Designing a nanobody against an Orientia tsutsugamushi phage integrase domain protein

A tyrosine on one of the target's helices is the landmark of this site, contacted by two loops of the starting nanobody (VHH). The target is a phage integrase central domain-containing protein from Orientia tsutsugamushi, and the sequence may represent just one domain. All structures and binding outcomes here are computed, not measured.

Target sequence: MRNRIKERERKANDITFKELCYKYIEEYAKIYTINWQKDAARIYNYGKLLFLKKIREIKRNDIEQIFNDISQDGKYATANQFLVTLSSIFNKAIKWELIDRNPTLRIDINTKCKQEKDV

Starting nanobody: QVQLQESGGGLVQAGGSLRLSCAASGNISSIQITGWYRQAPGKERELVASITSKDDTFYADSVKGRFTISRDNAKNTVYLQMNSLKPEDTAVYYCAASTDEFNFFGQLDEDEVNYWGQGTQVTVSS

Predicted structure:
């Protein structure tokens, strides 16, 4: 009985990525960070393709594809910052018990490519 | 259903000011973000400014520092104060509103717009 109730509560709380970003900005970033507008802008500029996806359906490959697209445009620091921002969002989602695992895990950042260009 | 009524357009000399108003009526409790678009002859319609129900604002780069968007909840009206007007600001200005509950950036995308006003002409003479 308890596991079935918890499963129904998880289904009822299966929110879209846009809803998660809204919660992150309103309940965390605006309160605890100085530059929440930069986080919001980064998500809005690069994360739109994820907005309508349910957060439990977002896979590493979905995020990695966006990361690679930004990197192919030569924006290596921007790609790394996007990944860091998404990781922070999904870690909050874990803390809020909305998902069990951060889908950004094991995506390699542009440590070598960052030294080449950042435009 | 929501109706948006613009007012305040007109002819003004360069360097002058105008204040546009967008009064909302109908099922206004569903509106979460209101903004202003403009369309100059021969150009695509572009977002000028928007404001959320939580007072988050967005401004296009071309109007930053000159235009101010604000909301009066008692009158269900959104204002666009346009200062230091330039001939390039000449356009039809449209009020636009969305019911998007999860807009966290304050930017109103055209594909998210649920309601449009009829438009008001702003003409800035040199």
């Amino acid at each position: 009985m308890r596991n079935r109730i918890k499963e129904r509560e998880r289904k009822a709380n299966d929110i879209t990525f846009k809803e998660l970003c809204y919660k992150y900005i309103e309940e965390y970033a605006k309160i605890y960070t100085i530059n929440w507008q930069k986080d919001a802008a980064r998500i809005y500029n690069y994360g739109k393709l994820l907005f309508l996806k349910k957060i439990r359906e977002i896979k590493r490959n979905d995020i990695e594809q966006i990361f690679n697209d930004i990197s192919q445009d030569g924006k290596y620091a921007t790609a790394n910052q996007f990944l860091v921002t998404l990781s922070s969002i999904f870690n909050k989602a874990i803390k809020w018990e909305l998902i069990d695992r951060n889908p950004t895990l094991r995506i390699d950042i542009n440590t070598k490519c960052k030294q080449e260009k950042d435009v | 259903q929501v109706q948006l009524q613009e007012s305040g357009g007109g002819l003004v000399q360069a360097g002058g000011s105008l204040r546009l108003s967008c009064a909302a009526s109908g099922n206004i409790s569903s509106i979460q973000i209101t903004g202003w678009y403009r369309q100059a002859p021969g150009k695509e319609r572009e977002l000028v400014a928007s404001i959320t129900s939580k007072d988050d604002t967005f401004y296009a780069d071309s109007v930053k520092g000159r235009f101010t968007i604000s909301r009066d909840n008692a009158k269900n009206t959104v204002y666009l104060q346009m200062n230091s007007l330039k001939p390039e600001d000449t356009a039809v200005y449209y009020c636009a509103a969305s019911t998007d509950e999860f807009n966290f950036f304050g930017q109103l995308d055209e594909d998210e717009v649920n309601y449009w006003g009829q438009g008001t002409q702003v003409t800035v003479s040199s």

Numbering is sequential along each chain and follows no antibody scheme. Residues cited up to position 51 are the target's, and those from 54 onward are the nanobody's. The landmark, Tyr22, meets Lys54 from CDR2 and Phe102 and Phe104 from CDR3, the loop that spans positions 100 to 112 discussed here. Each candidate adds mutations to the template, the best design so far, and is compared with it.

1. What happens with p.Asp56Glu and p.Phe104Ala? The candidate ranks far worse, and the template stays. Asp56 in CDR2 forms a salt bridge with the target's Lys30, while Phe104 nestles among Lys18, Cys21, Tyr22, Ile25, Ala40, Ile43 and Phe51. No reliable complex is predicted, plausibly because alanine leaves that largely hydrophobic pocket empty, though the longer acid may contribute.

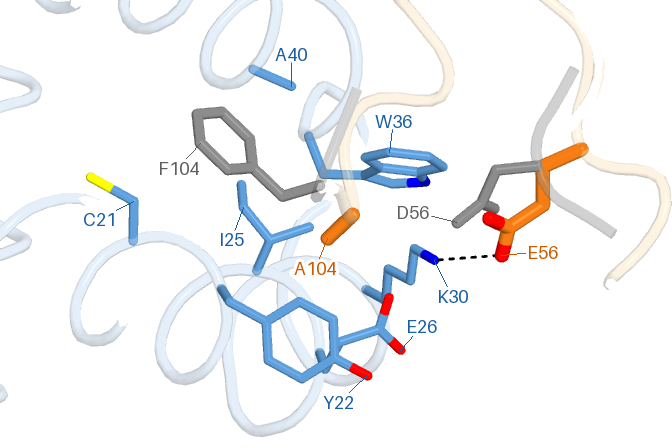
Mutations p.Phe104Ala and p.Asp56Glu near target Tyr22, Ile25 and Lys30, with old side chains gray, new ones orange and target residues blue. Throughout, dashed lines are the polar contacts of just the one model drawn; the text follows the consensus of the predictions, so the two can differ.

2. How do p.Phe104Ile and p.Phe105Ser fare? They bring a predicted loss and are dropped. Ile104 still occupies the pocket but no longer reaches the target's Lys18 or Ile25. Phe105 lies against Ala40, Ala41 and Tyr44, whereas serine only grazes Ala40 and Tyr44. Both mutations shrink the nonpolar contact, a likely cause.

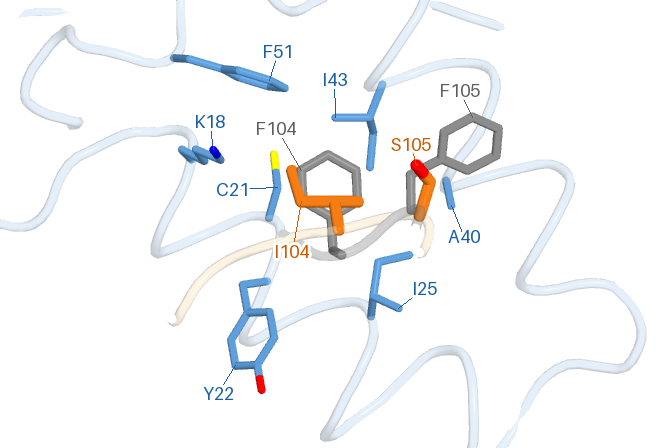
Mutations p.Phe104Ile and p.Phe105Ser with target Tyr22, Ile25, Ala40 and Phe51.

3. What comes of p.Phe102Tyr with p.Gln107Lys? This candidate is predicted to bind better and becomes the template. Tyr102 rests on the target's Lys18, Glu19 and Tyr22 just as phenylalanine does, and Lys107, like glutamine, merely brushes Tyr44. A hydroxyl may suit those charged neighbors, but the unchanged contacts do not explain the gain.

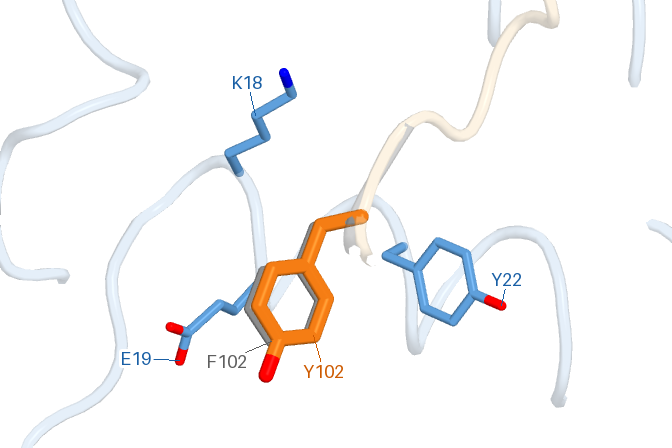
Mutation p.Phe102Tyr beside target Lys18, Glu19 and Tyr22.

4. What is the effect of p.Lys54Gly and p.Tyr102Ser? The predicted loss is large, so neither is kept. In the template, Lys54 hydrogen-bonds to the target's Tyr22 and pairs with Glu26. Glycine has no side chain for either job, and serine offers little of the surface of Tyr102. Stripping both from around Tyr22 may be why no dependable pose emerges.

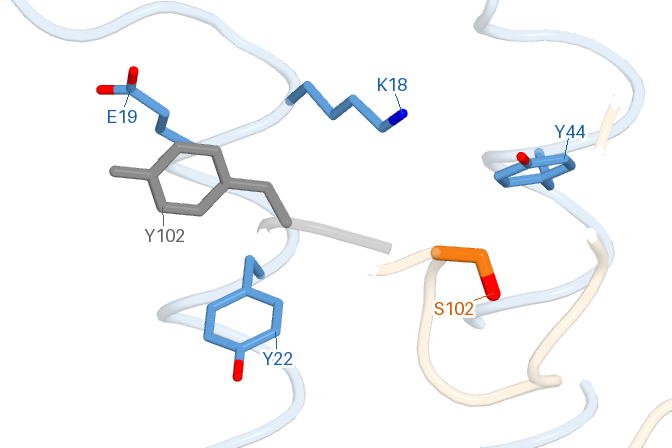
Mutation p.Tyr102Ser, laid onto the template's pose, with target Lys18, Glu19, Tyr22 and Tyr44.

5. Where do p.Asp100Trp and p.Glu101Tyr lead? The pair ranks far worse and is discarded. Asp100 makes a salt bridge with the target's Lys18, while Glu101 hardly meets Tyr22. The candidate cannot be placed with confidence. Losing that bridge, or crowding the loop with bulky rings, could be responsible.

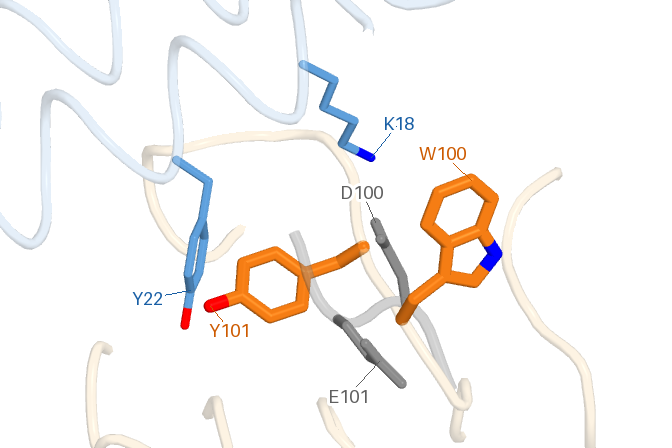
Mutations p.Asp100Trp and p.Glu101Tyr, laid onto the template's pose, near target Lys18 and Tyr22.

6. What about p.Phe105Ile and p.Glu112Arg? Binding is predicted to be far worse, and the template stands. Glu112 pairs with the target's Lys18 and hydrogen-bonds to Tyr44, so arginine could turn attraction into repulsion. Isoleucine also removes the flat ring lying over Ala40, Ala41 and Tyr44. Without a trustworthy pose, both explanations remain tentative.

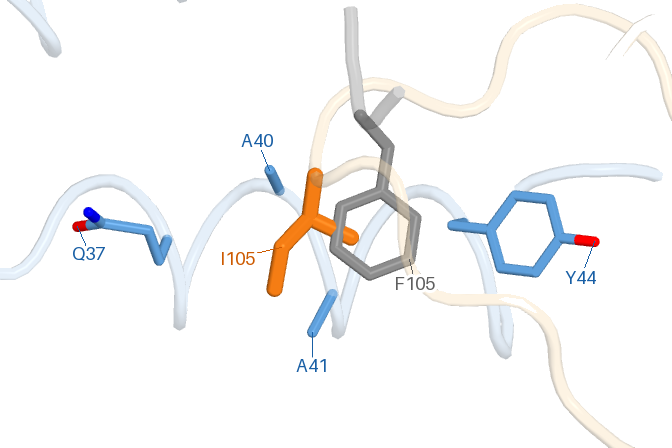
Mutation p.Phe105Ile with target Gln37, Ala40, Ala41 and Tyr44.

7. How does the nanobody respond to p.Asn103Leu and p.Phe104Tyr? It ranks far worse, and both are set aside. Leucine cannot make the side-chain hydrogen bonds of asparagine, and Asn103 is hydrogen-bonded to the target's Tyr44. Tyrosine would bring a hydroxyl into the Phe104 pocket, where it may lack a partner. The binding geometry comes out uncertain.

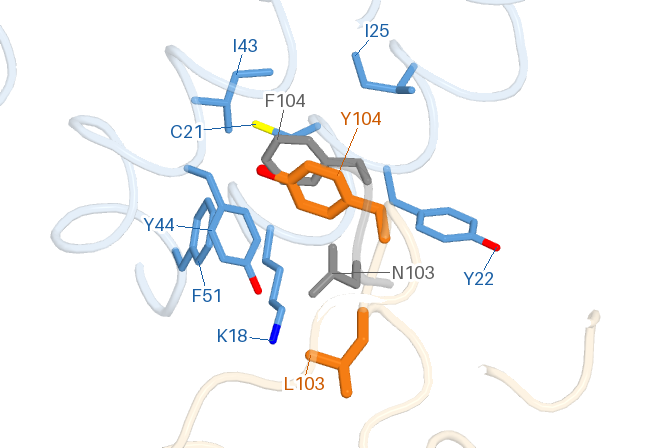
Mutations p.Phe104Tyr and p.Asn103Leu among target Cys21, Tyr22, Ile43, Tyr44 and Phe51.

8. What follows from p.Glu101Ile and p.Phe104His? A large predicted loss rules them out. Glu101 has only a glancing contact with the target's Tyr22, so suspicion falls mainly on the buried Phe104. Histidine keeps a ring, but a smaller, polar one that probably suits Ile43 and Phe51 poorly. No convincing pose is found.

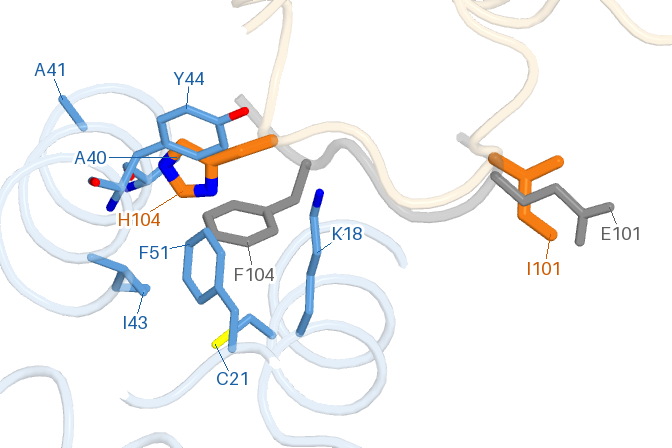
Mutations p.Phe104His and p.Glu101Ile, laid onto the template's pose, with target Cys21, Ile43, Tyr44 and Phe51.

9. What do p.Asn103Pro and p.Lys107Arg do? They rank far worse, leaving the template in place. Pro103 trades the hydrogen bond to the target's Tyr44 for contact with Tyr22. Arg107 settles against Tyr44 and Phe105 reaches Trp36, but Phe104 loses Lys18, Tyr22 and Ile25. Proline restricts the backbone and may pull its neighbor partly out of the pocket.

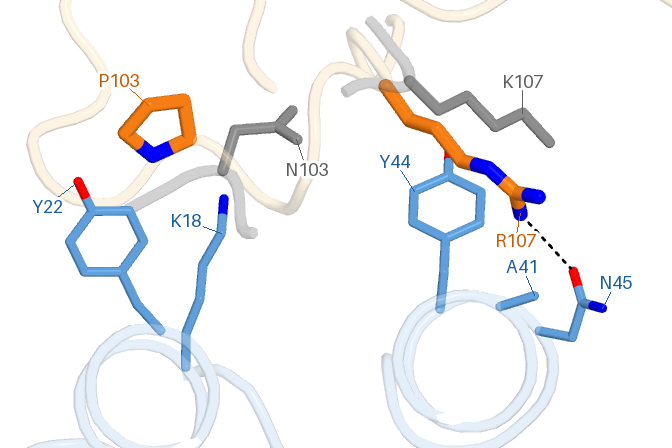
Mutations p.Asn103Pro and p.Lys107Arg near target Lys18, Tyr22 and Tyr44.

10. How do p.Glu101Asp and p.Tyr102His compare with the template? They are predicted to bind worse and are not retained. Asp101 stays as marginal to the target's Tyr22 as glutamate is. His102 keeps Glu19 and Tyr22 but loses Lys18, suggesting that the smaller, more polar ring covers this patch less well.

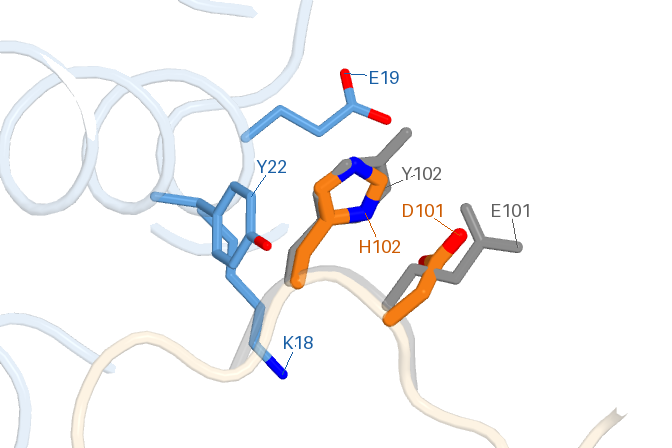
Mutations p.Tyr102His and p.Glu101Asp beside target Lys18, Glu19 and Tyr22.

11. What happens when p.Glu101Arg accompanies p.Asn103Pro? The candidate ranks far worse and is dropped. Arg101 only skims the target's Tyr22, and Pro103 again leans on Tyr22 instead of bonding to Tyr44. Tyr102 gains a hydrogen bond to Glu19, but Lys54 loses its own to Tyr22. Proline, shared with candidate 9, is the likelier cause.

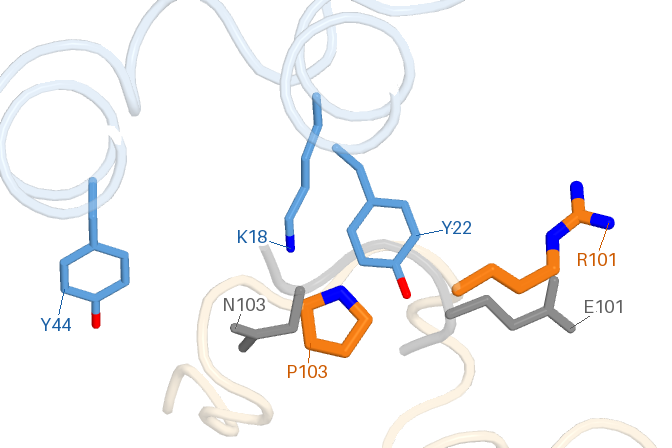
Mutations p.Asn103Pro and p.Glu101Arg with target Lys18, Tyr22 and Tyr44.

12. What results from p.Asp56Tyr and p.Phe104Leu? Predicted binding is far worse, so the template is unchanged. Asp56 touches the target's Trp36 and sits near the like-charged Glu26. Tyrosine would remove that repulsion, but also the salt bridge to Lys30. Leucine is hydrophobic yet may underfill the Phe104 pocket. No reliable pose is available to check either idea.

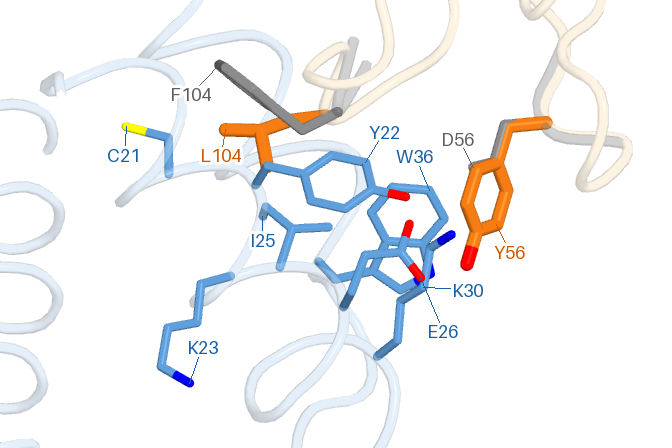
Mutations p.Phe104Leu and p.Asp56Tyr, laid onto the template's pose, near target Tyr22, Ile25, Glu26, Lys30 and Trp36.

13. Where do p.Glu101Lys and p.Phe105Tyr take the design? They give a predicted gain, and both enter the template. Lys101, despite the reversed charge, still only brushes the target's Tyr22. Tyr105 preserves the ring contact with Ala40, Ala41 and Tyr44, so this surface seems to accept a hydroxyl. The contacts do not reveal which mutation helps.

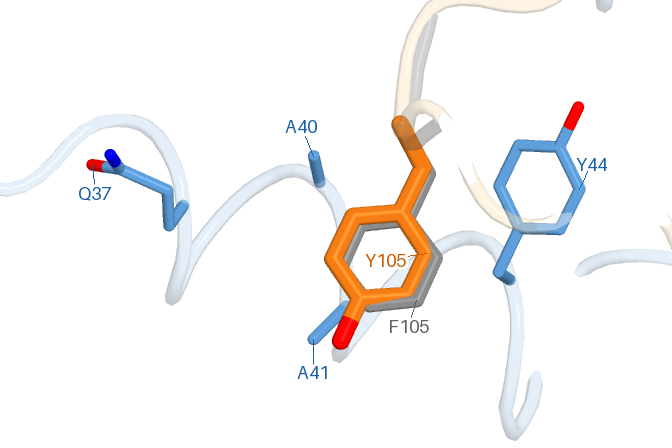
Mutation p.Phe105Tyr with target Gln37, Ala40, Ala41 and Tyr44.

14. How do p.Asp100Leu and p.Phe104Lys perform? They rank far worse and are left behind. Leucine cannot replace the salt bridge from Asp100 to the target's Lys18, and lysine would put a charge where Phe104 meets Ile25, Ile43 and Phe51. Burying an unpaired charge is usually costly, which could help explain why no credible complex is modelled.

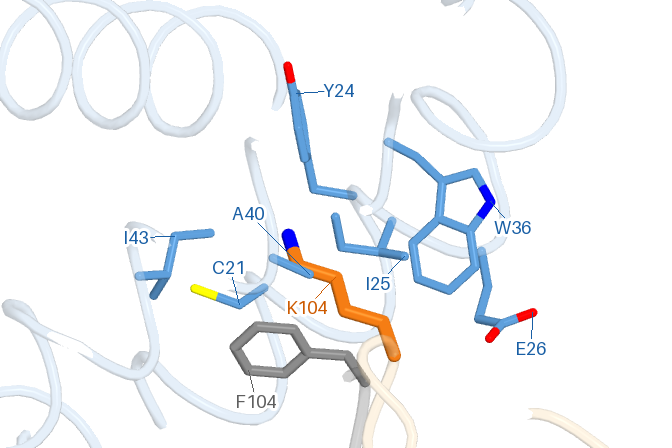
Mutation p.Phe104Lys, laid onto the template's pose, with target Cys21, Ile25, Ala40 and Ile43.

15. What is the outcome of p.Tyr102Leu with p.Asp109Tyr? The candidate ranks better and takes over as the template. Leu102 keeps the target's Lys18, Glu19 and Tyr22, so a ring appears unnecessary there. Tyr109 gives up the aspartate's salt bridge to Lys48 but stays against Tyr44, and Phe104 loses touch with Lys18. Better nonpolar packing may outweigh these losses, though neither mutation can be credited alone.

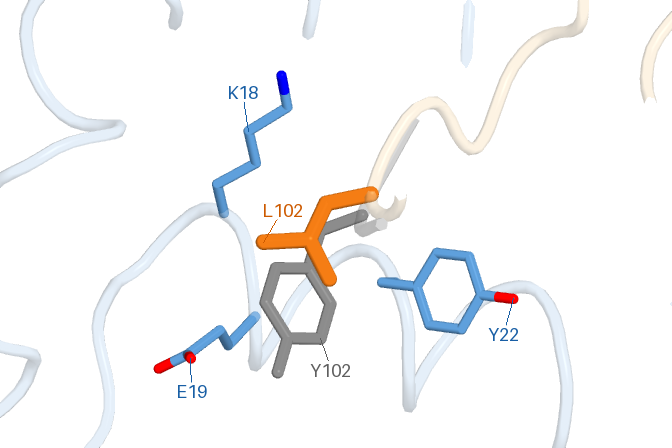
Mutation p.Tyr102Leu beside target Lys18, Glu19 and Tyr22.

16. What changes with p.Leu102Ile and p.Tyr109Val? The result is a predicted loss, and the template holds. Ile102 still meets the target's Lys18, Glu19 and Tyr22, Val109 still meets Tyr44, and Phe104 regains Lys18. These contacts do not account for the decline. Both new side chains branch next to the backbone and may fit less comfortably.

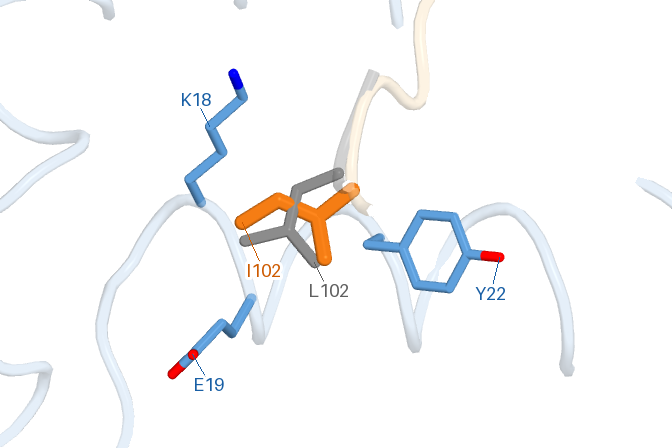
Mutation p.Leu102Ile with target Lys18, Glu19 and Tyr22.

17. What comes of p.Leu102Glu and p.Phe104Leu? This pair is predicted to bind far worse and is not adopted. Glu102 could attract the target's Lys18 but would also face the like-charged Glu19. Phe104, which now also has a backbone hydrogen bond to Tyr44, gives way to a smaller side chain. As in candidate 12, leucine there coincides with an uncertain pose.

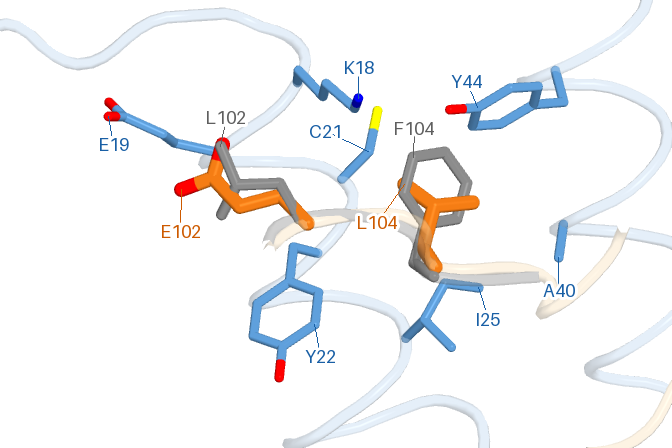
Mutations p.Phe104Leu and p.Leu102Glu near target Lys18, Glu19, Tyr22, Ile25 and Tyr44.

18. How do p.Asn103Arg and p.Phe104Val fare? They rank far worse, and the template remains. Arg103 lies against the target's Tyr44, which Asn103 now only grazes. Val104 touches Tyr22, Ile25, Glu26 and Tyr44 but loses Cys21, Ala40, Ile43 and Phe51, and Glu112 parts from Lys18. New hydrogen bonds, from the Leu102 backbone to Tyr44 and from Tyr109 to Asn45, apparently cannot compensate.

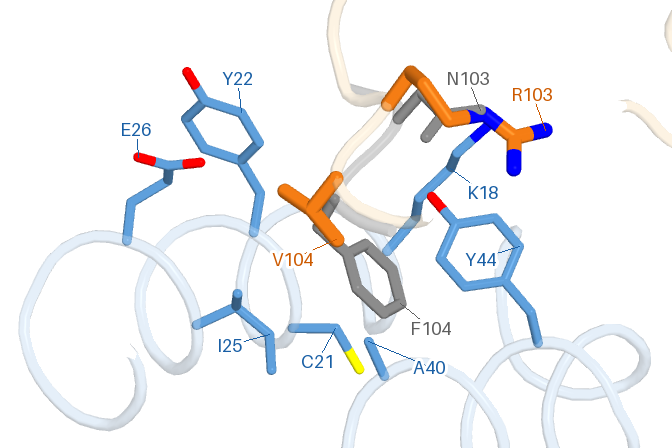
Mutations p.Phe104Val and p.Asn103Arg with target Cys21, Tyr22, Ile25, Glu26 and Tyr44.

The best design overall is candidate 15. It carries p.Glu101Lys, p.Phe102Leu, p.Phe105Tyr, p.Gln107Lys and p.Asp109Tyr, ranks far better than the starting nanobody, and has a confidently predicted interface.

Final nanobody: QVQLQESGGGLVQAGGSLRLSCAASGNISSIQITGWYRQAPGKERELVASITSKDDTFYADSVKGRFTISRDNAKNTVYLQMNSLKPEDTAVYYCAASTDKLNFYGKLYEDEVNYWGQGTQVTVSS

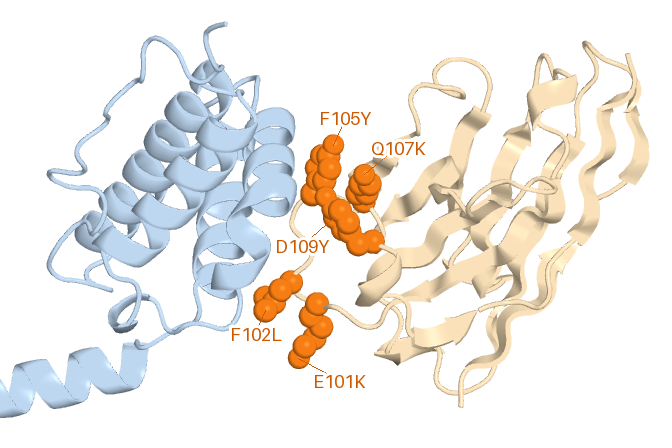
The whole final complex, with the target pale blue, the nanobody pale orange and side chains that differ from the start as orange spheres.

What does this target want from a binder? Above all, the predictions favor phenylalanine at 104, filling the pocket formed by the target's Cys21, Tyr22, Ile25, Ala40, Ile43, Tyr44 and Phe51. Every replacement ranks worse or far worse, although each comes with a second mutation. Beside it, they favor leucine or tyrosine at 102 over Lys18, Glu19 and Tyr22, an aromatic ring at 105 over Ala40, Ala41 and Tyr44, and tyrosine at 109 against Tyr44.

Around this core, the favored design keeps complementary charges: Lys54 with the target's Glu26, Asp56 with Lys30, Asp100 with Lys18, Asp111 with Lys48, and Glu112 with both Lys18 and Lys48. Lysine is accepted at the peripheral positions 101 and 107, and asparagine remains the choice at 103. The predictions argue against smaller, polar or charged residues at 104, proline at 103, serine at 102 or 105, and removing or reversing the acids that face the target's Lys18.